Side-chain substitutions in a nanobody against a Bacteroidales DNA polymerase subunit beta

The starting design was a 118-residue nanobody (VHH), modelled against a helical face of DNA polymerase subunit beta from Bacteroidales. Every structure and outcome described here was predicted by computer, and none was tested experimentally.

Target sequence: MRSLNEYIEIIRKCSDVLRSYFGVTSLRIFGSVARNEQKEDSDVDVCVDMKPNLFLHVELKKFLEEQFGCPVDVVRFHKNMNDFLRRQIEKDGILISL

Starting nanobody: EVQLVESGGGLVQPGRSLTLSCAASGFTVSTFMMGWYRQAPGKQRELVAAIVTGWALPADSVKGRFTISRDNAKNSIYLQMNSLRPEDTALYYCAAILIFISSEDKYWGQGTQVTVSS

The predicted pose of the binder on its target:
């Protein structure tokens, strides 16, 4: 089971690829991992700023799952997203510099 | 000791192709993130293509024209550059991100110059 800091380190090592291939401009880890409440079977919740692209969204999820070695739930930030989800990300989200 | 040695650069006309090579020593290329970066005069160094855990990921700006590949037997990576344009003119670097427990280390070669001009 990885800690938040271990996930952050993985994201940082992949930052050039996240920016240059996937077009990610901002990334946050949120949910149970961000609150240090993860269990061994927990998903990692990730919110990204990127242009909408269904193919890249699917690829990004698979890419992160391979790097983290666990299920990853990828949410793209957008203006019309659910208010409760947006507030959860703002409250608990850990911004990772890319 | 970790070393990266680039080769294959040169002067070429627009529309032509080049293949860059990077021979690695001191580590195994298959186990780490490897990439090609370039730096044009007056600009910041930028990622051109990376190979990560079997993913070959060209940057959006060169997608469809450049292809990164790996030859594990020769402990080398390559960059196939097709349909070259003057804006591809840059010093091209091979890089390795050697994942250590507590730090990010990126190792660079000396670079190979690619000049695309009439």
């Amino acid at each position: 089971m990885r800690s938040l800091n271990e996930y952050i380190e993985i994201i940082r090592k992949c930052s050039d690829v996240l920016r240059s291939y996937f077009g990610v401009t901002s990334l946050r880890i949120f949910g149970s991992v961000a609150r240090n409440e993860q269990k061994e079977d927990s998903d990692v919740d990730v919110c990204v700023d990127m242009k909408p692209n269904l193919f890249l969204h699917v690829e990004l999820k698979k890419f992160l799952e391979e790097q983290f070695g666990c299920p990853v739930d990828v949410v793209r930030f957008h203006k019309n997203m659910n208010d409760f989800l947006r507030r959860q990300i703002e409250k608990d989200g850990i911004l990772i510099s890319l | 000791e970790v070393q990266l040695v680039e080769s294959g650069g040169g002067l070429v006309q627009p529309g032509r192709s080049l293949t860059l090579s990077c021979a690695a020593s001191g580590f195994t290329v298959s186990t780490f993130m490897m990439g090609w970066y370039r730096q044009a005069p007056g600009k910041q160094r930028e990622l051109v293509a990376a190979i990560v855990t079997g993913w070959a990921l060209p940057a959006d700006s060169v997608k469809g024209r450049f292809t990164i590949s790996r030859d594990n037997a020769k402990n080398s990576i390559y960059l196939q550059m097709n349909s070259l344009r003057p804006e591809d003119t840059a010093l091209y670097y091979c890089a390795a991100i050697l994942i250590f427990i507590s730090s990010e280390d990126k190792y660079w070669g000396q670079g190979t110059q690619v000049t695309v001009s009439s």

Numbering runs sequentially along each chain and follows no antibody scheme. The nanobody's CDR2 covered a hydrophobic patch formed by target V17, Y21 and F63, with hydrogen bonds to target E66 and Q67 alongside. Framework residues also took part: Y37 hydrogen-bonded to target D16, L47 lay against D16, V17 and S20, D60 made a backbone-to-backbone hydrogen bond with S20, and K63 rested on Y21. From CDR3, K106 formed a salt bridge with target D16. Each trial altered the current lead, meaning the best-ranked nanobody up to that point.

Trial 1 made the substitution V52Q in CDR2, where valine rested against target F63. The variant ranked far worse. It could not be placed reliably on the target, so its contacts were unknown, but a longer, polar side chain probably suited the aromatic surface poorly.

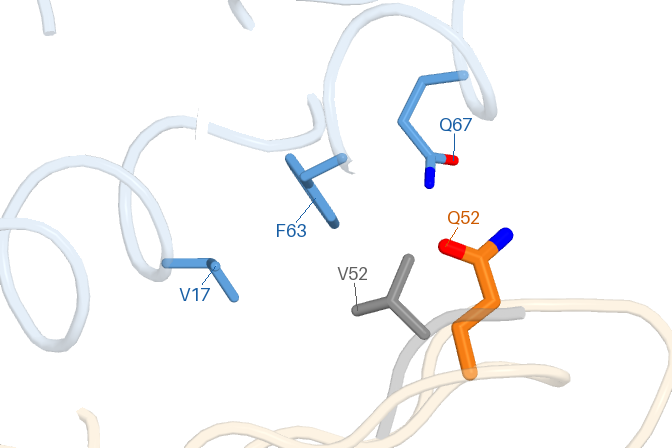
V52Q is overlaid on the earlier pose, with the old side chain gray, the new one orange, and target V17, F63 and Q67 blue. The close-ups each come from a single predicted structure, whose polar contacts are dashed; the text follows the consensus of the predictions, so the two can differ.

Trial 2 tried V52H at the same contact with target F63. Predicted affinity fell sharply, and again no dependable binding position emerged. Histidine and glutamine are both larger and more polar than valine, which suggested that this site needed a compact hydrophobic residue.

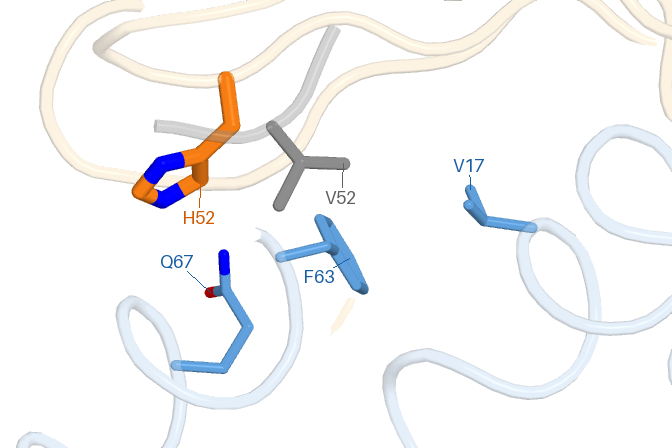
V52H is overlaid on the earlier pose beside target V17, F63 and Q67.

Trial 3 introduced I99L in CDR3, where isoleucine only grazed target K13. It ranked better and became the current lead. Leucine made equally little contact with K13, so the contacts did not explain the gain. Moving the side-chain branch away from the backbone may have let the loop settle more easily.

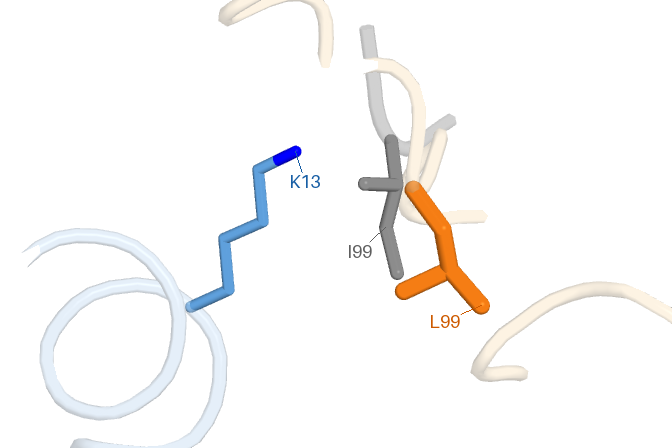
I99L is shown with target K13.

Trial 4 combined T53Q in CDR2 with E104T in CDR3. In the current lead, T53 hydrogen-bonded to target E66, while E104 had no consistent partner. Predicted affinity rose, and both substitutions were carried forward. Q53 lay along target E66 and hydrogen-bonded to Q67, and T104 brushed target E9. Elsewhere, binder M33 gained contact with target C14, and binder S103 gained a backbone hydrogen bond to target K13. Glutamine's reach could have helped, as could removing a negative charge near E9, but this trial did not separate them.

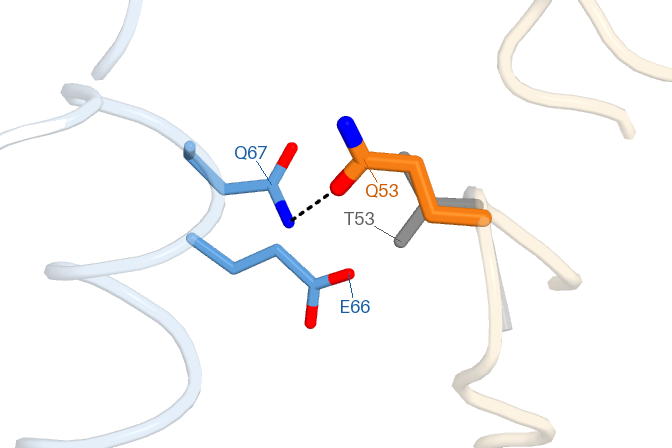
T53Q is shown with target E66 and Q67.

Trial 5 made L98D at a CDR3 position that hydrogen-bonded to target K13 through its backbone. The substitution was computed to be strongly favorable and joined the current lead. D98 kept that bond, and binder T104 now settled against K13. The aspartate side chain had no direct target partner, so its benefit was probably indirect, perhaps through loop shape or longer-range attraction to target R12 and K13.

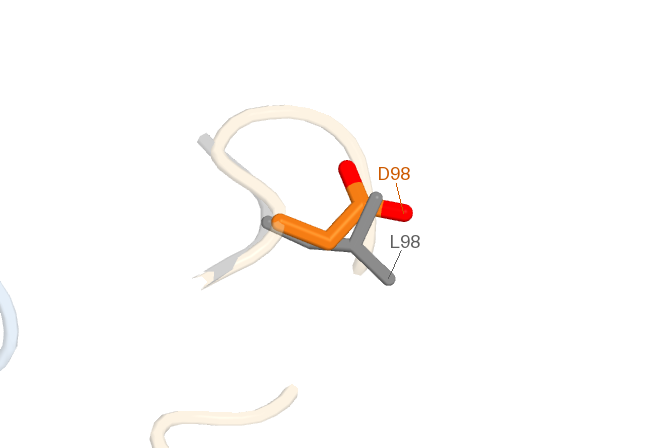
L98D is shown with no target residue near enough to be drawn.

Trial 6 tested W55R in CDR2. The tryptophan lay across target E59, K62 and F63 and hydrogen-bonded to E66. The variant ranked worse. Arginine formed a salt bridge with E66 but gave up the broad packing, while binder Q53 lost its packing against E66 and binder S103 lost a backbone hydrogen bond to target E9. A complementary charge apparently could not replace the large, flat ring.

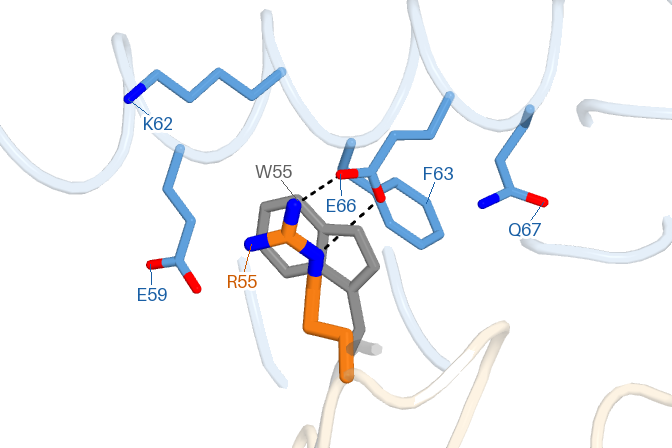
W55R is shown among target E59, K62, F63, E66 and Q67.

Trial 7 introduced P58D, replacing a CDR2 proline that sat against target Y21. Predicted affinity fell. Aspartate hardly reached Y21, and binder L57 lost contact with target V17, although binder A59 gained contact with target S20. Proline likely offered both a nonpolar surface for the tyrosine ring and a backbone restraint that positioned its neighbours.

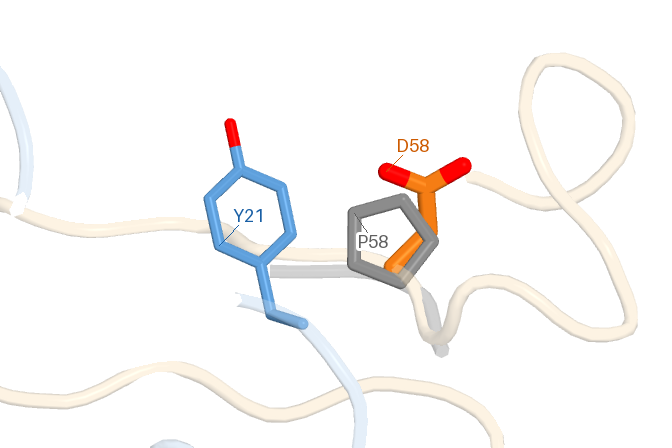
P58D is shown beside target Y21.

Trial 8 paired P58M with T104E. Binder P58 touched target Y21, and T104 lay against target R12 and K13. Together the substitutions were expected to reduce affinity greatly. Methionine only skimmed Y21, while glutamate kept contact with R12 but placed its negative charge near target E9. Hydrogen bonds from binder D60 to target S20 and from binder S102 to E9 disappeared. Charge repulsion and the loss of proline were both plausible causes.

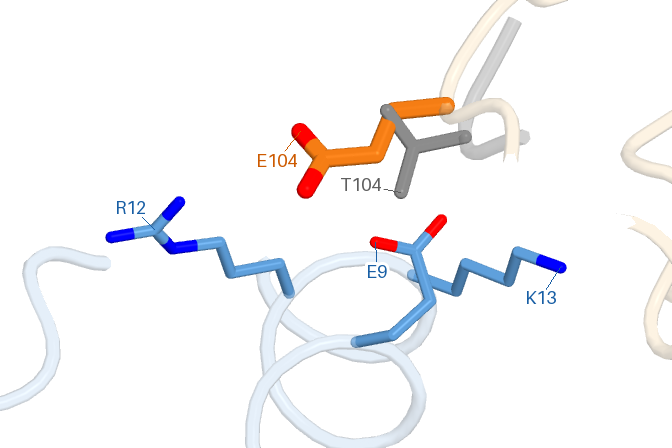
T104E is shown with target E9, R12 and K13.

Trial 9 made L57V in CDR2, where leucine spanned target V17, Y21 and F63. This ranked far worse. Valine still met V17 and Y21 but no longer reached F63. Binder Q53 also lost its hydrogen bond to target Q67, while binder G54 gained a backbone bond to target E66. Hydrophobic character alone seemed insufficient without the length to cross the patch.

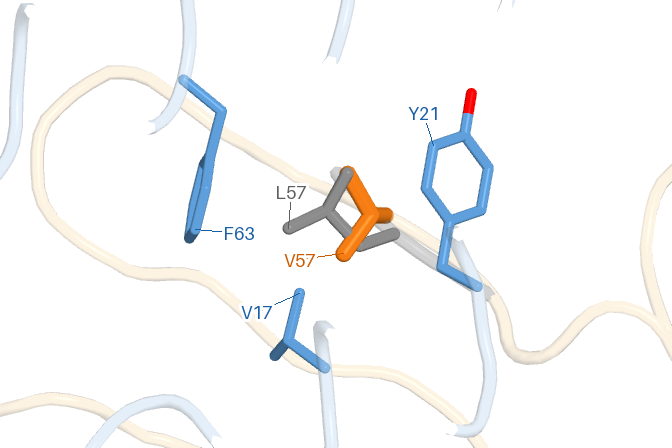
L57V is shown against target V17, Y21 and F63.

Trial 10 combined A59V in CDR2 with S103A in CDR3. A59 lightly touched target S20, and S103 made backbone hydrogen bonds to target E9 and K13. The pair was computed to be unfavorable. Valine pressed more closely on S20 and alanine kept both backbone bonds, but binder P58 lost its packing against target Y21 and binder D60 lost its bond to S20. Added bulk at position 59 may have displaced its neighbours, though a cost from removing the serine hydroxyl could not be excluded.

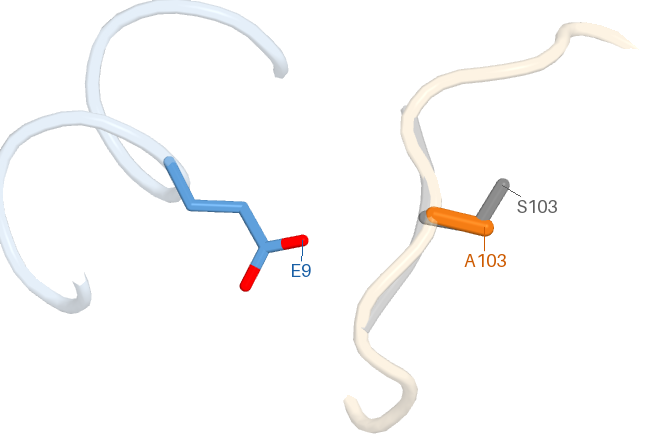
S103A is shown with target E9.

Trial 11 brought together W55Y and S103Q. W55 contacted target E59, K62, F63 and E66, while the S103 backbone bonded to target E9 and K13. Predicted affinity dropped steeply. Tyrosine lay against F63 and E66 and hydrogen-bonded to the backbone of K62, but did not reach E59. Q103 retained only the bond to K13. The smaller ring, the lost bond to E9 or both could have been responsible.

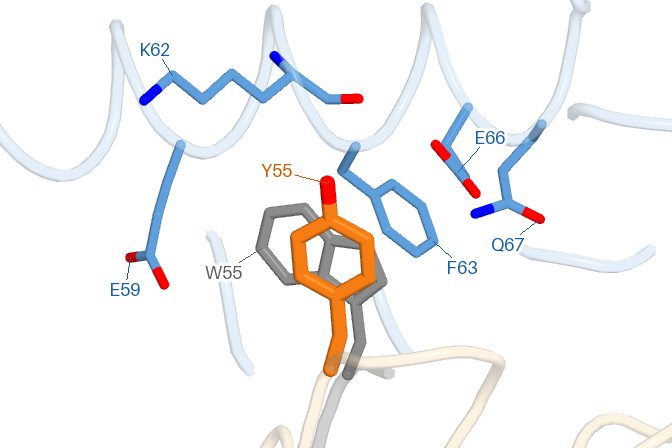
W55Y is shown among target E59, K62, F63, E66 and Q67.

Trial 12 tested L99E, at a leucine whose backbone by now hydrogen-bonded to target K13. The variant ranked far worse. Glutamate preserved that bond and formed no salt bridge with the lysine, leaving the result unexplained by contacts. The benefit of an acidic residue at position 98 evidently did not extend to its neighbour.

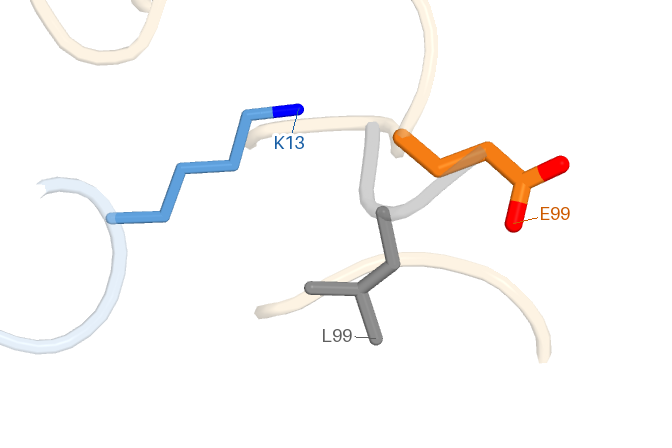
L99E is shown with target K13.

Trial 13 made L99Q, replacing the same leucine with its backbone bond to target K13. Predicted affinity fell, though less than with glutamate, and the bond again survived. Leucine's nonpolar side chain may have supported the loop, with polarity carrying one cost and negative charge adding another.

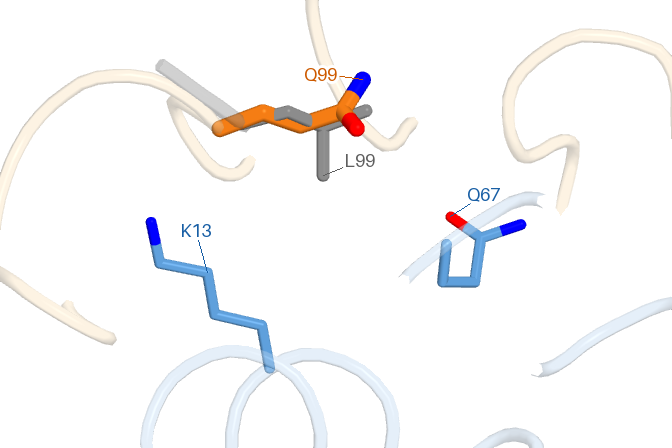
L99Q is shown with target K13 and Q67.

Trial 14 paired L57K with L99I. L57 covered target V17, Y21 and F63, and L99 made its backbone bond to target K13. The combination was computed to be highly unfavorable. Lysine kept Y21 and formed a salt bridge with target E59 but left V17 and F63, while isoleucine only grazed target I10, K13 and Q67. Binder W55 shifted onto V17, losing its contacts with target E59 and K62 and its bond to E66, and binder V52 and G54 picked up target Q67 and E66, respectively. A charge in the hydrophobic patch probably rearranged CDR2, although trial 3 suggested that isoleucine also carried a cost.

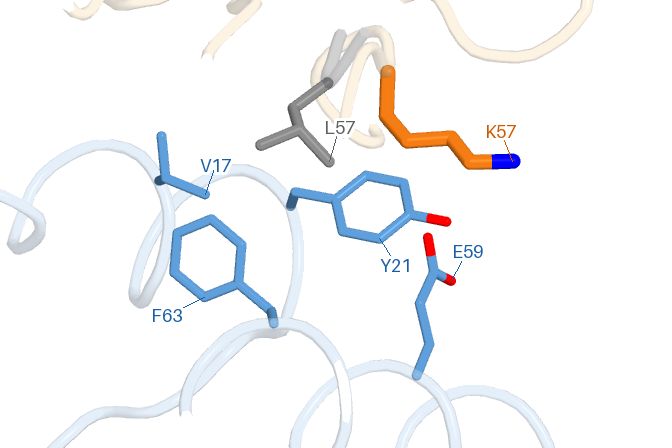
L57K is shown with target V17, Y21, E59 and F63.

Trial 15 introduced L57M at the leucine lying across target V17, Y21 and F63. Predicted affinity was essentially unchanged, and the current lead kept leucine. Methionine preserved those contacts and also reached target F22. A flexible, nonpolar side chain of sufficient length seemed able to do the same job, with no evident reward for the added contact.

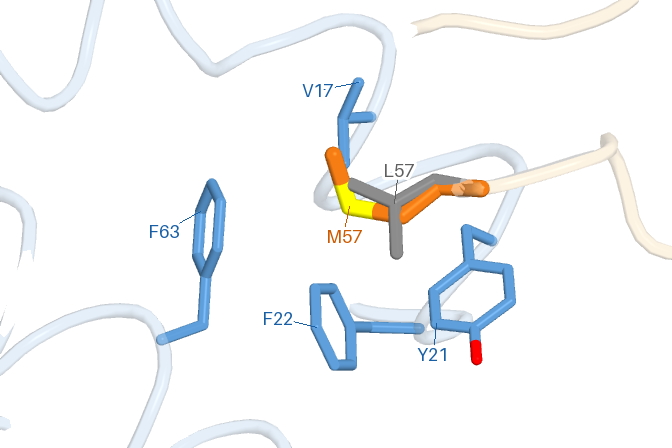
L57M is shown against target V17, Y21, F22 and F63.

Trial 16 combined L99A and T104R in CDR3. The L99 backbone bonded to target K13, and T104 rested against target R12 and K13. This variant ranked far worse. Alanine kept the backbone bond, but arginine lay against R12 alone, and binder S102 lost its hydrogen bond to target E9. Trimming the leucine may have loosened the loop, and a positive charge beside R12 and K13 may have added repulsion.

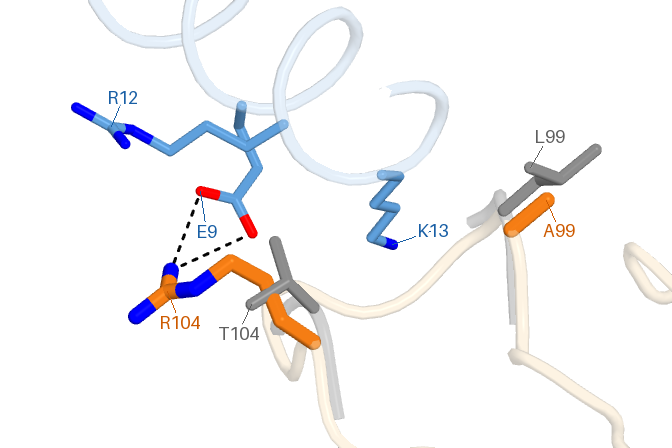
T104R and L99A are shown with target E9, R12 and K13.

Trial 17 made the adjacent substitutions L57F and P58A. Leucine contacted target V17, Y21 and F63, and proline shared Y21. The pair was expected to reduce affinity substantially. Phenylalanine kept leucine's partners and added target F22, whereas alanine scarcely met Y21. Losing proline fitted the pattern of trial 7, but the rigid aromatic ring might also have sat awkwardly.

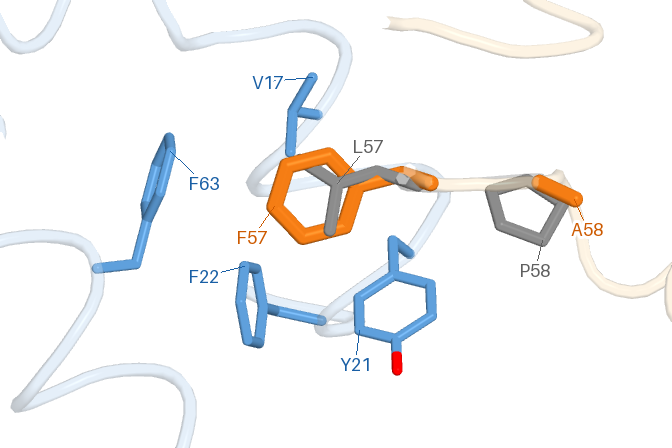
L57F and P58A are shown with target V17, Y21, F22 and F63.

Trial 18 tested Q53N with W55N. Q53 lay along target E66 and bonded to Q67, while W55 covered target E59, K62 and F63 and bonded to E66. Predicted affinity fell a long way. N53 made only glancing contact with its partners, N55 kept just a hydrogen bond to E66, and binder L57 lost target V17. Shortening both side chains probably removed too much of the CDR2 contact surface.

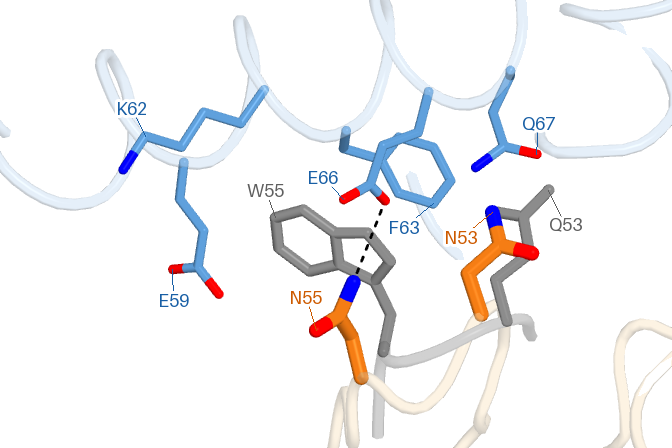
W55N and Q53N are shown among target E59, K62, F63, E66 and Q67.

Trial 19 combined L57Y with D98E. L57 spanned target V17, Y21 and F63, and the D98 backbone bonded to target K13. The result ranked far worse. Both new residues kept those contacts, and tyrosine added target F22, but binder Q53 lost its packing against target E66 and binder W55 lost target E59 and K62. The bulky ring may have pushed its neighbours aside, although the longer acid could also have disturbed CDR3.

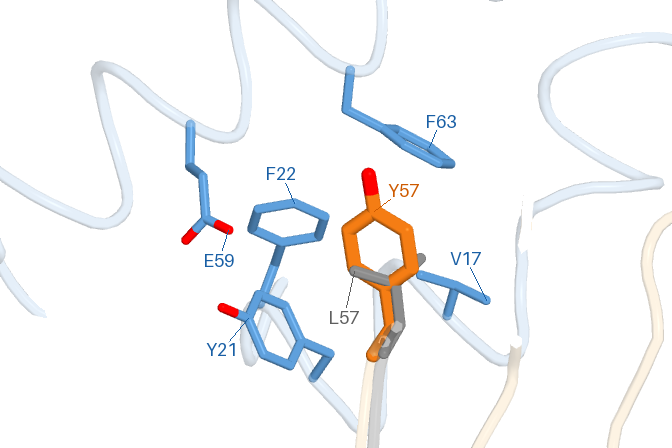
L57Y is shown with target V17, Y21, F22, E59 and F63.

The best design overall was the one from trial 5, carrying T53Q, L98D, I99L and E104T. It ranked far better than the start, and its interface was predicted with confidence.

Final nanobody: EVQLVESGGGLVQPGRSLTLSCAASGFTVSTFMMGWYRQAPGKQRELVAAIVQGWALPADSVKGRFTISRDNAKNSIYLQMNSLRPEDTALYYCAAIDLFISSTDKYWGQGTQVTVSS

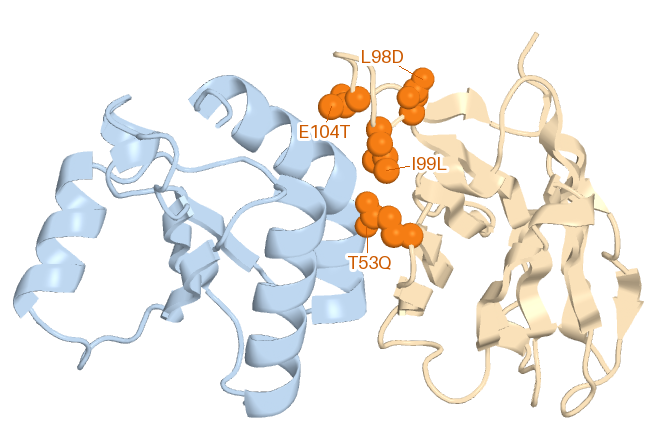
The final complex is shown with the target pale blue, the nanobody pale orange, and side chains that differ from the start as orange spheres.

Against this target, the predictions favored a CDR2 that covered target V17, Y21 and F63 with well-fitted nonpolar side chains: compact valine at binder position 52, tryptophan at 55, leucine or methionine at 57, and proline at 58. Binder Q53 reached target E66 and Q67 at the edge, although its benefit was seen only together with E104T. Binder Y37, L47, D60, K63 and K106 engaged the stretch from target D16 to Y21 but were never varied.

In CDR3, the predictions favored a loop that held target K13 through backbone hydrogen bonds from positions 98, 99, 101 and 103, with binder S102 and S103 bonding to target E9. Aspartate at 98 and leucine at 99 were preferred even though their contacts ran through the backbone, and small, neutral threonine at 104 belonged to the best combination. The changes to avoid were larger polar residues at 52, arginine at 55, a shorter side chain at 57, aspartate at 58 and polar residues at 99. Paired substitutions also argued, less directly, against smaller residues at 55, charged or aromatic residues at 57 and either charge at 104. Variants that gained a salt bridge at the expense of hydrophobic packing ranked worse.